The binder, a nanobody, covers a surface of the cyanobacterial CRISPR type III-B protein Cmr5 formed by an N-terminal strand and neighbouring helices. The strand offers backbone hydrogen bonds, while the helices present hydrophobic side chains interspersed with polar and charged ones.

Target sequence: MSWEDFNLDKIAHELVKKYKDDEASKQVYKMRSTVHYGLERFWGEQLRLKEDKNNKKSQYWADTWDKLVITMHQASIQVPRTPEDLWDSQKFPLAYRKVTLSILTQLCDYMVWWTQRYKPTASNETDQEN

Starting nanobody: EVQVVESGGGLVQPGGSLRLSCAASGFTFGSSYLMYAWYRQAPGNQHERVAIIFDDGSTYYPDSVKGRFTISRDNAKNTGYLQMNSLKSEDTAVYYCARLDLNDRRLRFGLYWGQGTQVTVSS

Backbone model:
């Protein structure tokens, strides 16, 4: 019996490590909450954030989407990179959308976990100290 | 532990039919996967997905096999099937049953593969 791991935990770590020293690192929390609103909303954040003074915010969302596309391709599931295809039910049918959303949710969970591990302060997030 | 075992391959003439089976253990088809699929690999080629079925029952096939191959499952027997009709020489390959599993409590994403079953289509 063979297991082929698509390495979501490793991918999440690589993404988080790239941004850990920038204020954009906190975007991961918004990613985790935004995934509940669907793939199109998640994809759209990279465009919305292009006007932000910190251009790394938009880049982080785009990089996360790109890693999702590559990862889903390992399972032979084509995930669109463009809005035209993202809305096309023939190229991105409902079953593909459901699996992709589940994987993106898990990827975001790993990314939150890794982001917490890189926090340099001893502050407890539940206690709200500085 | 998760296992899948393929069977039902063999030698068949062009135009013939075969039914492949995918016996599952360590999981049930209805409870712990998002999809299961059949892949094939001929020598020197990349693997190709020839059928996929999702937990909602929807199925997808590439044009090379559409209309000739049918994926199904029998949850009571915990077995998947690939019915292959109108076989052609280009269908010659090792066929693998694979499942995508997202129900791993370690939050892992991946495929479980069997050892494969050889299908040979020749006159």

Numbering is sequential along each chain and follows no antibody scheme. Initially, the end of the binder's CDR3 loop pairs with the target strand, CDR2 lies against target Ala95, Tyr96 and Val99, and framework residues hydrogen-bond around target Ser76. All structures and effects on binding here are computed, not measured. Each variant is built on, and compared with, the best design so far, called the incumbent.

## Variant 1: p.Arg108Tyr

Arg108, in the binder's CDR3, rests against target Trp3 and forms a salt bridge with Asp5. With tyrosine here, predicted affinity decreases sharply. No reliable binding geometry emerges, so it is only an inference that a rigid ring fits less well than the flexible, charged arginine.

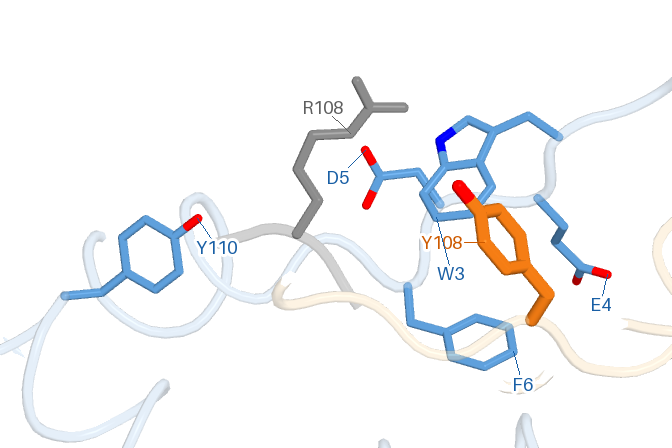
Substitution p.Arg108Tyr laid onto the earlier pose, with the old side chain gray, the new one orange and target residues, including Trp3 and Asp5, blue. Only one of the repeated predictions is pictured each time, with dashes for its possible hydrogen bonds; a bond that most other predictions lack is treated as absent in the text.

## Variant 2: p.Met35Tyr

In CDR1, tyrosine replaces a methionine that only grazes target Ala75. The variant ranks higher and becomes the incumbent. Tyr35 hydrogen-bonds to the Ala75 backbone and lies against target Ile77, although binder Phe109 loses contact with target Met72. The ring and hydroxyl probably engage a patch that methionine leaves underused.

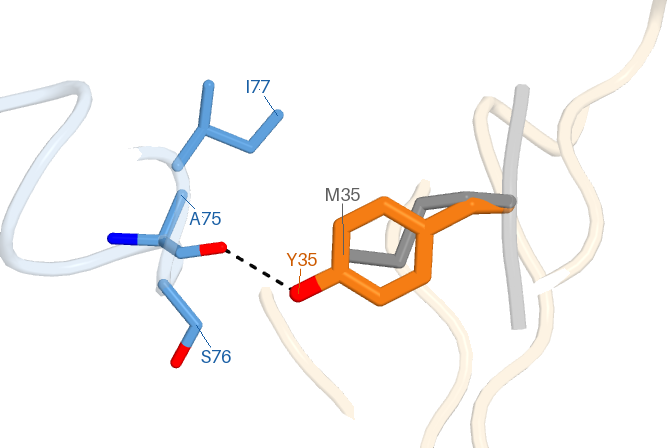
Substitution p.Met35Tyr beside target Ala75, Ser76 and Ile77.

## Variant 3: p.Asp104Pro

Asp104 of CDR3, in marginal contact with target Gln106 and Tyr110, becomes proline. The modelled interaction gets much weaker. Proline finds no stable partner and the binder shifts, gaining some contacts but losing its framework hydrogen bonds to target Ser76. Proline's constrained backbone may distort the loop.

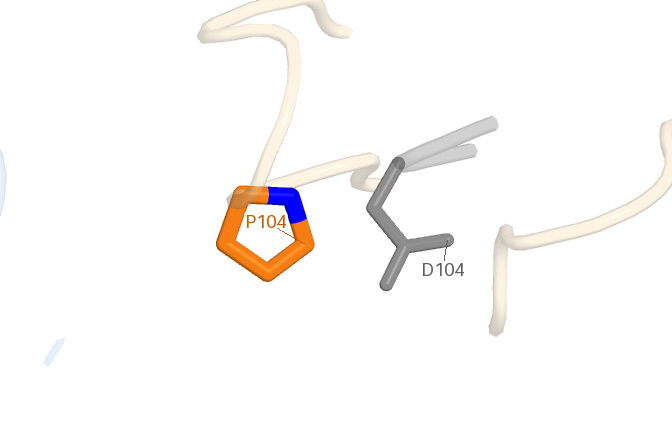
Substitution p.Asp104Pro, with the old binder laid onto the new pose and no target residue near enough to draw.

## Variant 4: p.Phe54Leu

Phe54 in CDR2 sits against target Ala95, Tyr96 and Val99. Leucine in its place makes a far poorer predicted binder. The complex cannot be modelled with confidence, but the result suggests that hydrophobicity without phenylalanine's shape is insufficient.

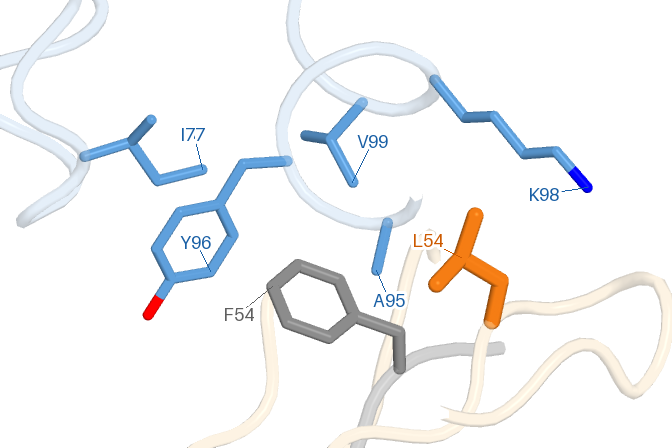
Substitution p.Phe54Leu near target Ala95, Tyr96 and Val99.

## Variant 5: p.Gly110Asn

Asparagine adds a side chain at CDR3's Gly110, which skims target Glu4, Asp5 and Phe6. This design ranks far lower and has no dependable pose. Glycine's small size or backbone freedom may be what lets its neighbours pair with the target strand.

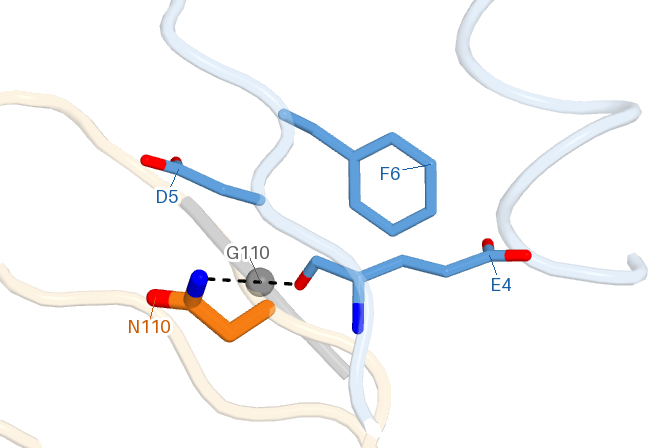
Substitution p.Gly110Asn alongside target Glu4, Asp5 and Phe6.

## Variant 6: p.Leu100Phe

Leu100 of CDR3 nestles against target Phe6 and Ala75. When it becomes phenylalanine, predicted affinity decreases steeply. The binder's placement is uncertain; plausibly the ring does not fit a space that suits leucine.

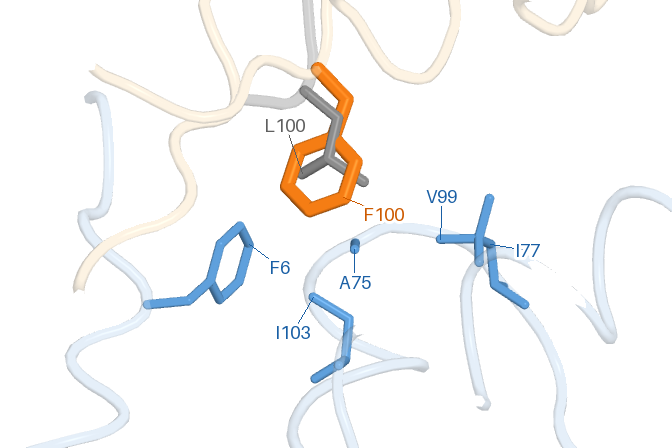
Substitution p.Leu100Phe among target Phe6, Ala75 and Ile103.

## Variant 7: p.Phe54Tyr

This substitution adds a hydroxyl to the CDR2 ring that contacts target Ala95, Tyr96 and Val99. The modelled interaction becomes far weaker, with no convincing pose. Taken with the leucine result, this suggests that the patch prefers a ring without extra length or polarity.

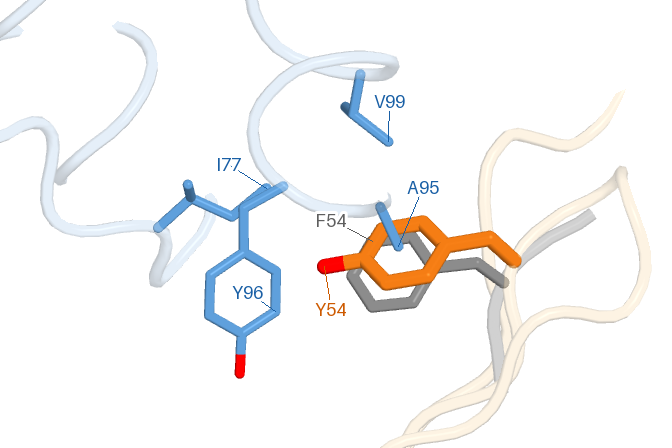
Substitution p.Phe54Tyr facing target Ile77, Ala95, Tyr96 and Val99.

## Variant 8: p.Leu111Tyr

Tyrosine replaces CDR3's Leu111, which pairs backbone to backbone with target Glu4 and leans on Phe6. The variant ranks much lower. Tyr111 keeps those interactions, and the only loss, between binder Leu102 and target Ile103, hardly explains so large a drop.

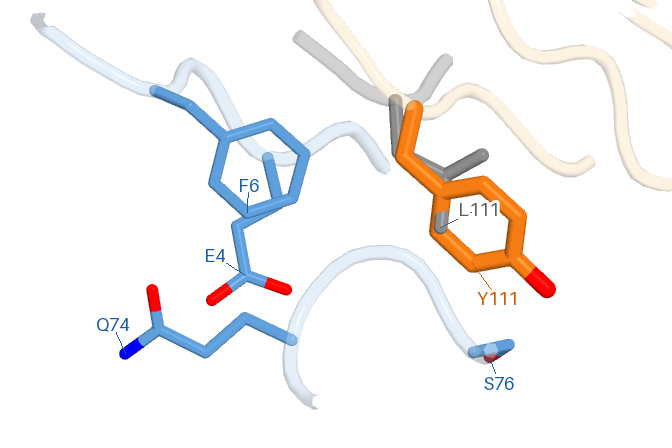
Substitution p.Leu111Tyr near target Glu4, Phe6 and Gln74.

## Variant 9: p.Leu100Lys

Lysine takes the place of the CDR3 leucine touching target Phe6 and Ala75. The result is a much poorer predicted binder. There is no trustworthy pose to inspect, but burying a charge among nonpolar groups is likely to be costly.

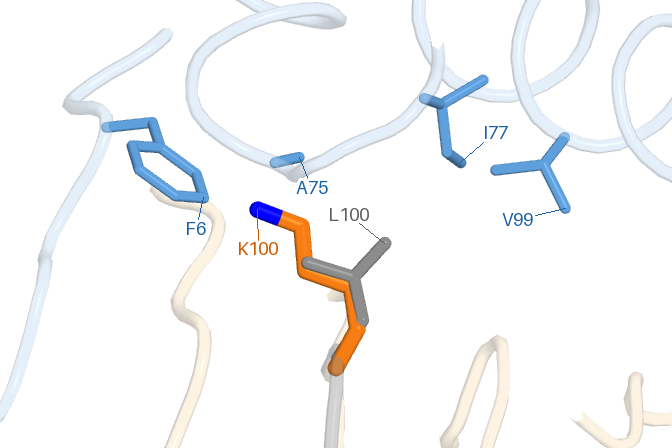
Substitution p.Leu100Lys laid onto the earlier pose, near target Phe6, Ala75 and Val99.

## Variant 10: p.Asp104Ser

Serine replaces the CDR3 aspartate that brushes target Gln106 and Tyr110. Predicted affinity increases, and the substitution joins Tyr35 in the incumbent. Ser104 touches the same residues just as lightly, so contacts do not explain the gain. A small, neutral residue may simply suit the loop.

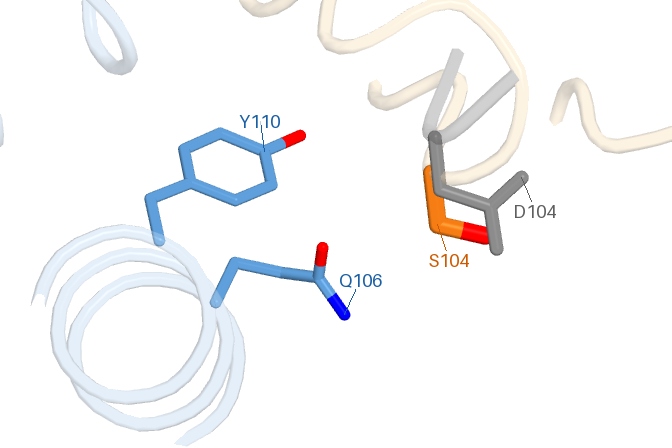
Substitution p.Asp104Ser beside target Gln106 and Tyr110.

## Variant 11: p.Asp56Leu

Asp56 in CDR2 forms a salt bridge with target Lys98. With leucine instead, the design ranks far lower. Leu56 makes no lasting contact, and binder Leu100 and Leu111 lose target Phe6, though binder Arg108 gains a salt bridge to target Asp5. The missing Lys98 pairing and looser packing probably both contribute.

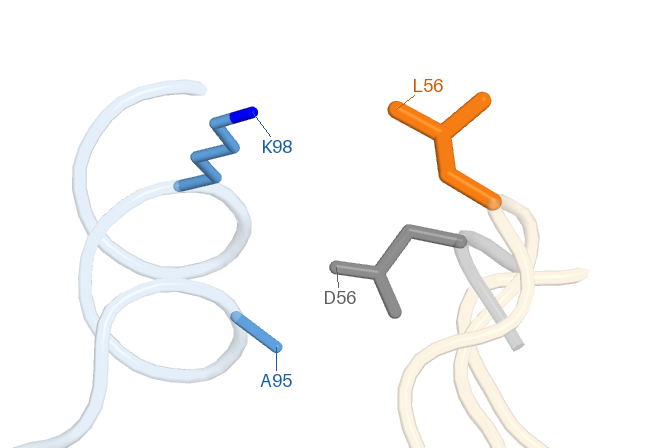
Substitution p.Asp56Leu near target Ala95 and Lys98.

## Variant 12: p.Leu100Ile

Binder Leu100, still against target Phe6 and Ala75, becomes its isomer isoleucine. The modelled interaction gets much weaker, and no clear pose is found. Since size and hydrophobicity hardly change, the position of the side chain's branch appears to matter.

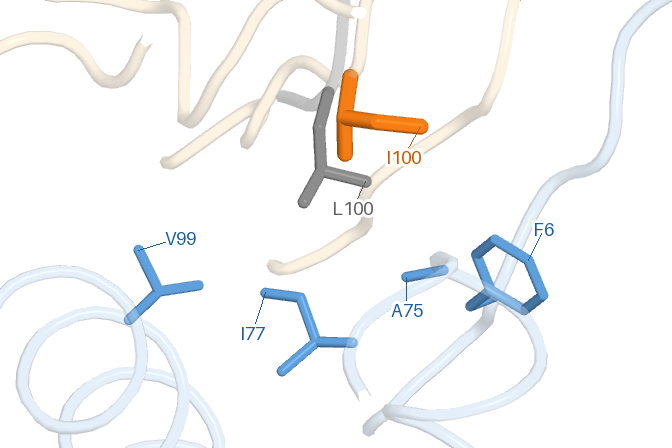
Substitution p.Leu100Ile among target Phe6, Ala75, Ile77 and Val99.

## Variant 13: p.Leu107Arg

In the incumbent, Leu107 of CDR3 lies against target Asp9 and Tyr110. Arginine here gives a better predicted binder and is carried forward. It preserves that packing and adds a salt bridge to Asp9, the likely source of the gain. Elsewhere, binder Phe54 picks up target Ile77, while binder Leu102 loses target Gln106.

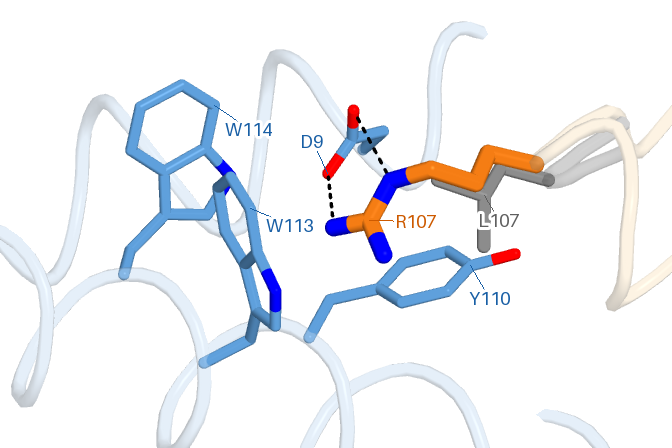
Substitution p.Leu107Arg with target Asp9, Tyr110, Trp113 and Trp114.

## Variant 14: p.Tyr35Val

Valine replaces the CDR1 tyrosine that hydrogen-bonds to the backbone of target Ala75 and contacts Ile77. Predicted affinity decreases greatly. Val35 scarcely reaches target Ile77 and Val99, and binder Leu100 and Arg108 lose their packing. Valine is short and, like methionine, lacks the hydroxyl that seems useful here.

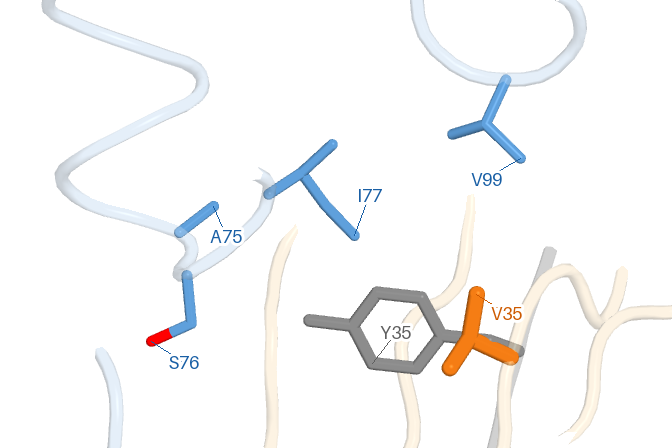
Substitution p.Tyr35Val near target Ala75, Ile77 and Val99.

## Variant 15: p.Tyr112Leu

Tyr112, at the end of CDR3, rests on target Trp3. The leucine variant ranks lower. Leu112 touches target Met1 and Trp3, and the framework gains packing on target Ser76, but the salt bridges to target Lys98 and Asp9 disappear, as does binder Tyr35's contact with target Ile77. These distant losses may account for the decline.

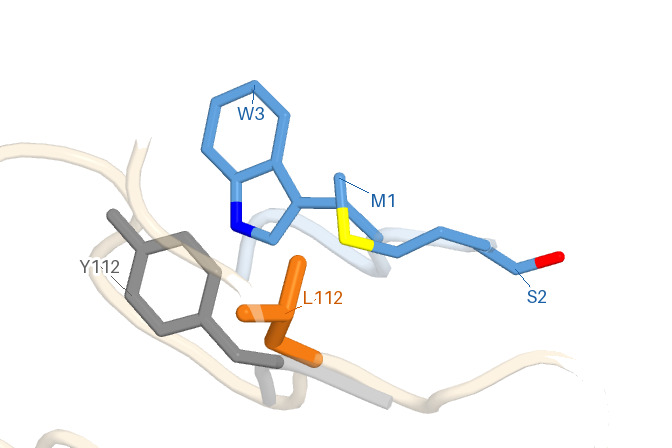
Substitution p.Tyr112Leu beside target Met1, Ser2 and Trp3.

## Variant 16: p.Tyr112Ile

The same binder tyrosine, lying on target Trp3, now becomes isoleucine. Predicted affinity is essentially unchanged, and the incumbent keeps Tyr112. Ile112 maintains the Trp3 contact, so an aromatic ring appears dispensable, although aliphatic replacements are not interchangeable.

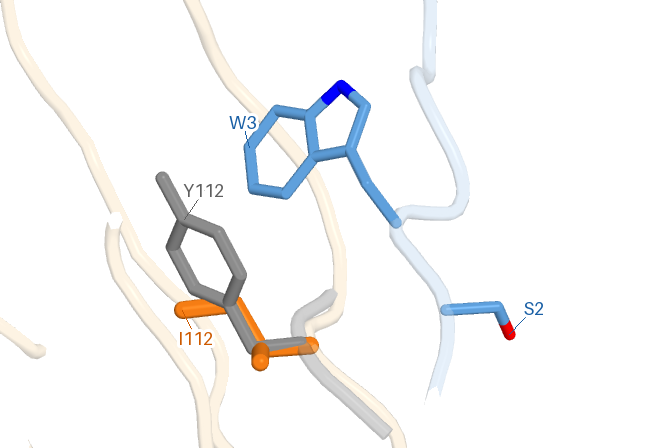
Substitution p.Tyr112Ile beside target Ser2 and Trp3.

## Variant 17: p.Arg108Tyr

Tyrosine again replaces binder Arg108, which in this incumbent contacts target Trp3 without a salt bridge. The modelled interaction gets far weaker. Tyr108 lies on target Asp5 instead, binder Arg107 gains backbone hydrogen bonds to target Leu8 and Asp9, and binder Phe54, Leu100 and Trp113 lose interactions. Tyrosine seems to reseat the loop at the wider interface's expense.

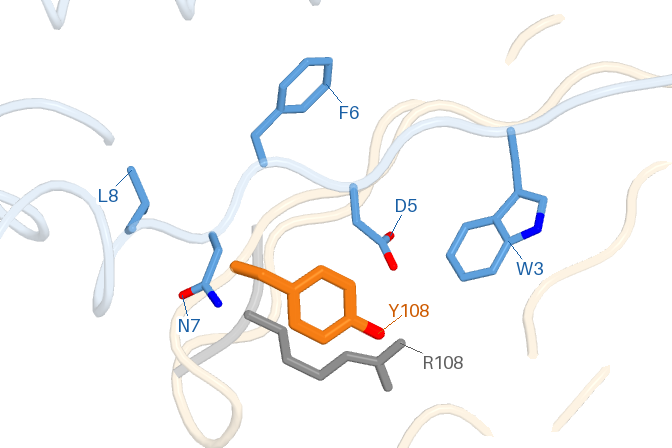
Substitution p.Arg108Tyr near target Trp3, Asp5 and Leu8.

## Variant 18: p.Leu34Asp

Leu34 in CDR1, which touches target Val99, becomes aspartate. This is a poorer predicted binder. Asp34 has no consistent partner, and although new contacts form elsewhere, packing on target Ala75 and Ile77 is reduced and the salt bridge to Lys98 is lost. A carboxylate is probably ill suited to this nonpolar spot.

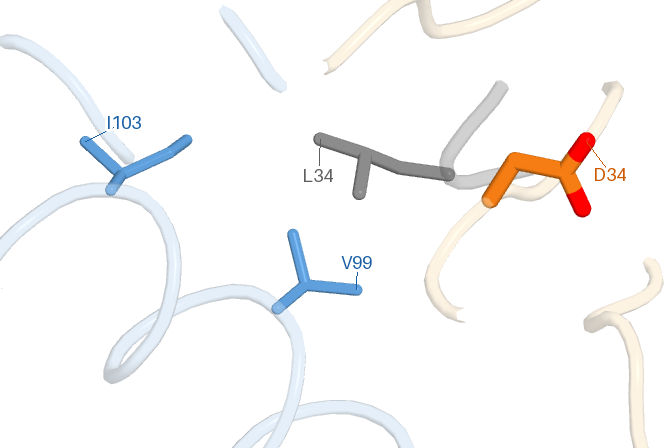
Substitution p.Leu34Asp near target Val99 and Ile103.

## The highest-ranked design

The best design is variant 13, which carries p.Met35Tyr, p.Asp104Ser and p.Leu107Arg. It ranks far higher than the start, and its interface is predicted with confidence.

Final nanobody: EVQVVESGGGLVQPGGSLRLSCAASGFTFGSSYLYYAWYRQAPGNQHERVAIIFDDGSTYYPDSVKGRFTISRDNAKNTGYLQMNSLKSEDTAVYYCARLDLNSRRRRFGLYWGQGTQVTVSS

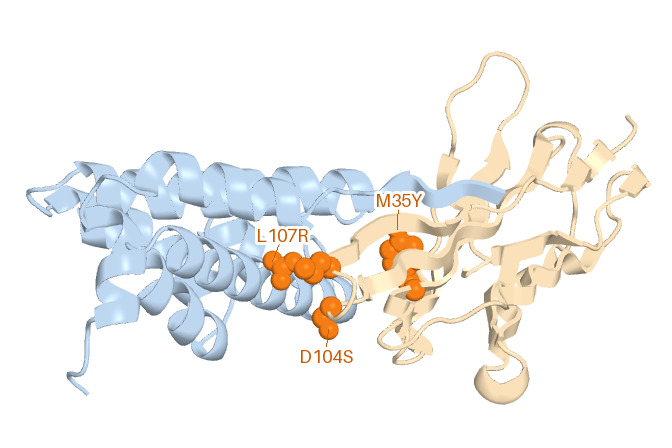
The whole final complex, with the target pale blue, the binder pale orange and the side chains that differ from the start as orange spheres.

## What this target wants from a binder

Along the target strand, the predictions favor backbone pairing by binder Phe109, Leu111 and Trp113 with target Phe6, Glu4 and Ser2, respectively. They prefer arginine at binder position 108, glycine at 110 and leucine at 111, while either tyrosine or isoleucine at 112 can cover target Trp3.

On the hydrophobic surface, they favor closely fitted binder side chains: leucine at 34 and 100, phenylalanine at 54, and a tyrosine at 35 that reaches the backbone of target Ala75. Framework Tyr39 and Arg49 hydrogen-bond to target Ser76, though no variant tests them. Complementary charges complete the interface, with binder Asp56 facing target Lys98 and binder Arg107 facing target Asp9.

In the binder, the predictions favor serine at 104 and argue against proline there, aspartate at 34, lysine at 100, and tyrosine at 108 or 111. Even the conservative substitutions tried at 54 and 100 sharply decrease predicted affinity, suggesting that these sites need a matching shape as well as a nonpolar side chain.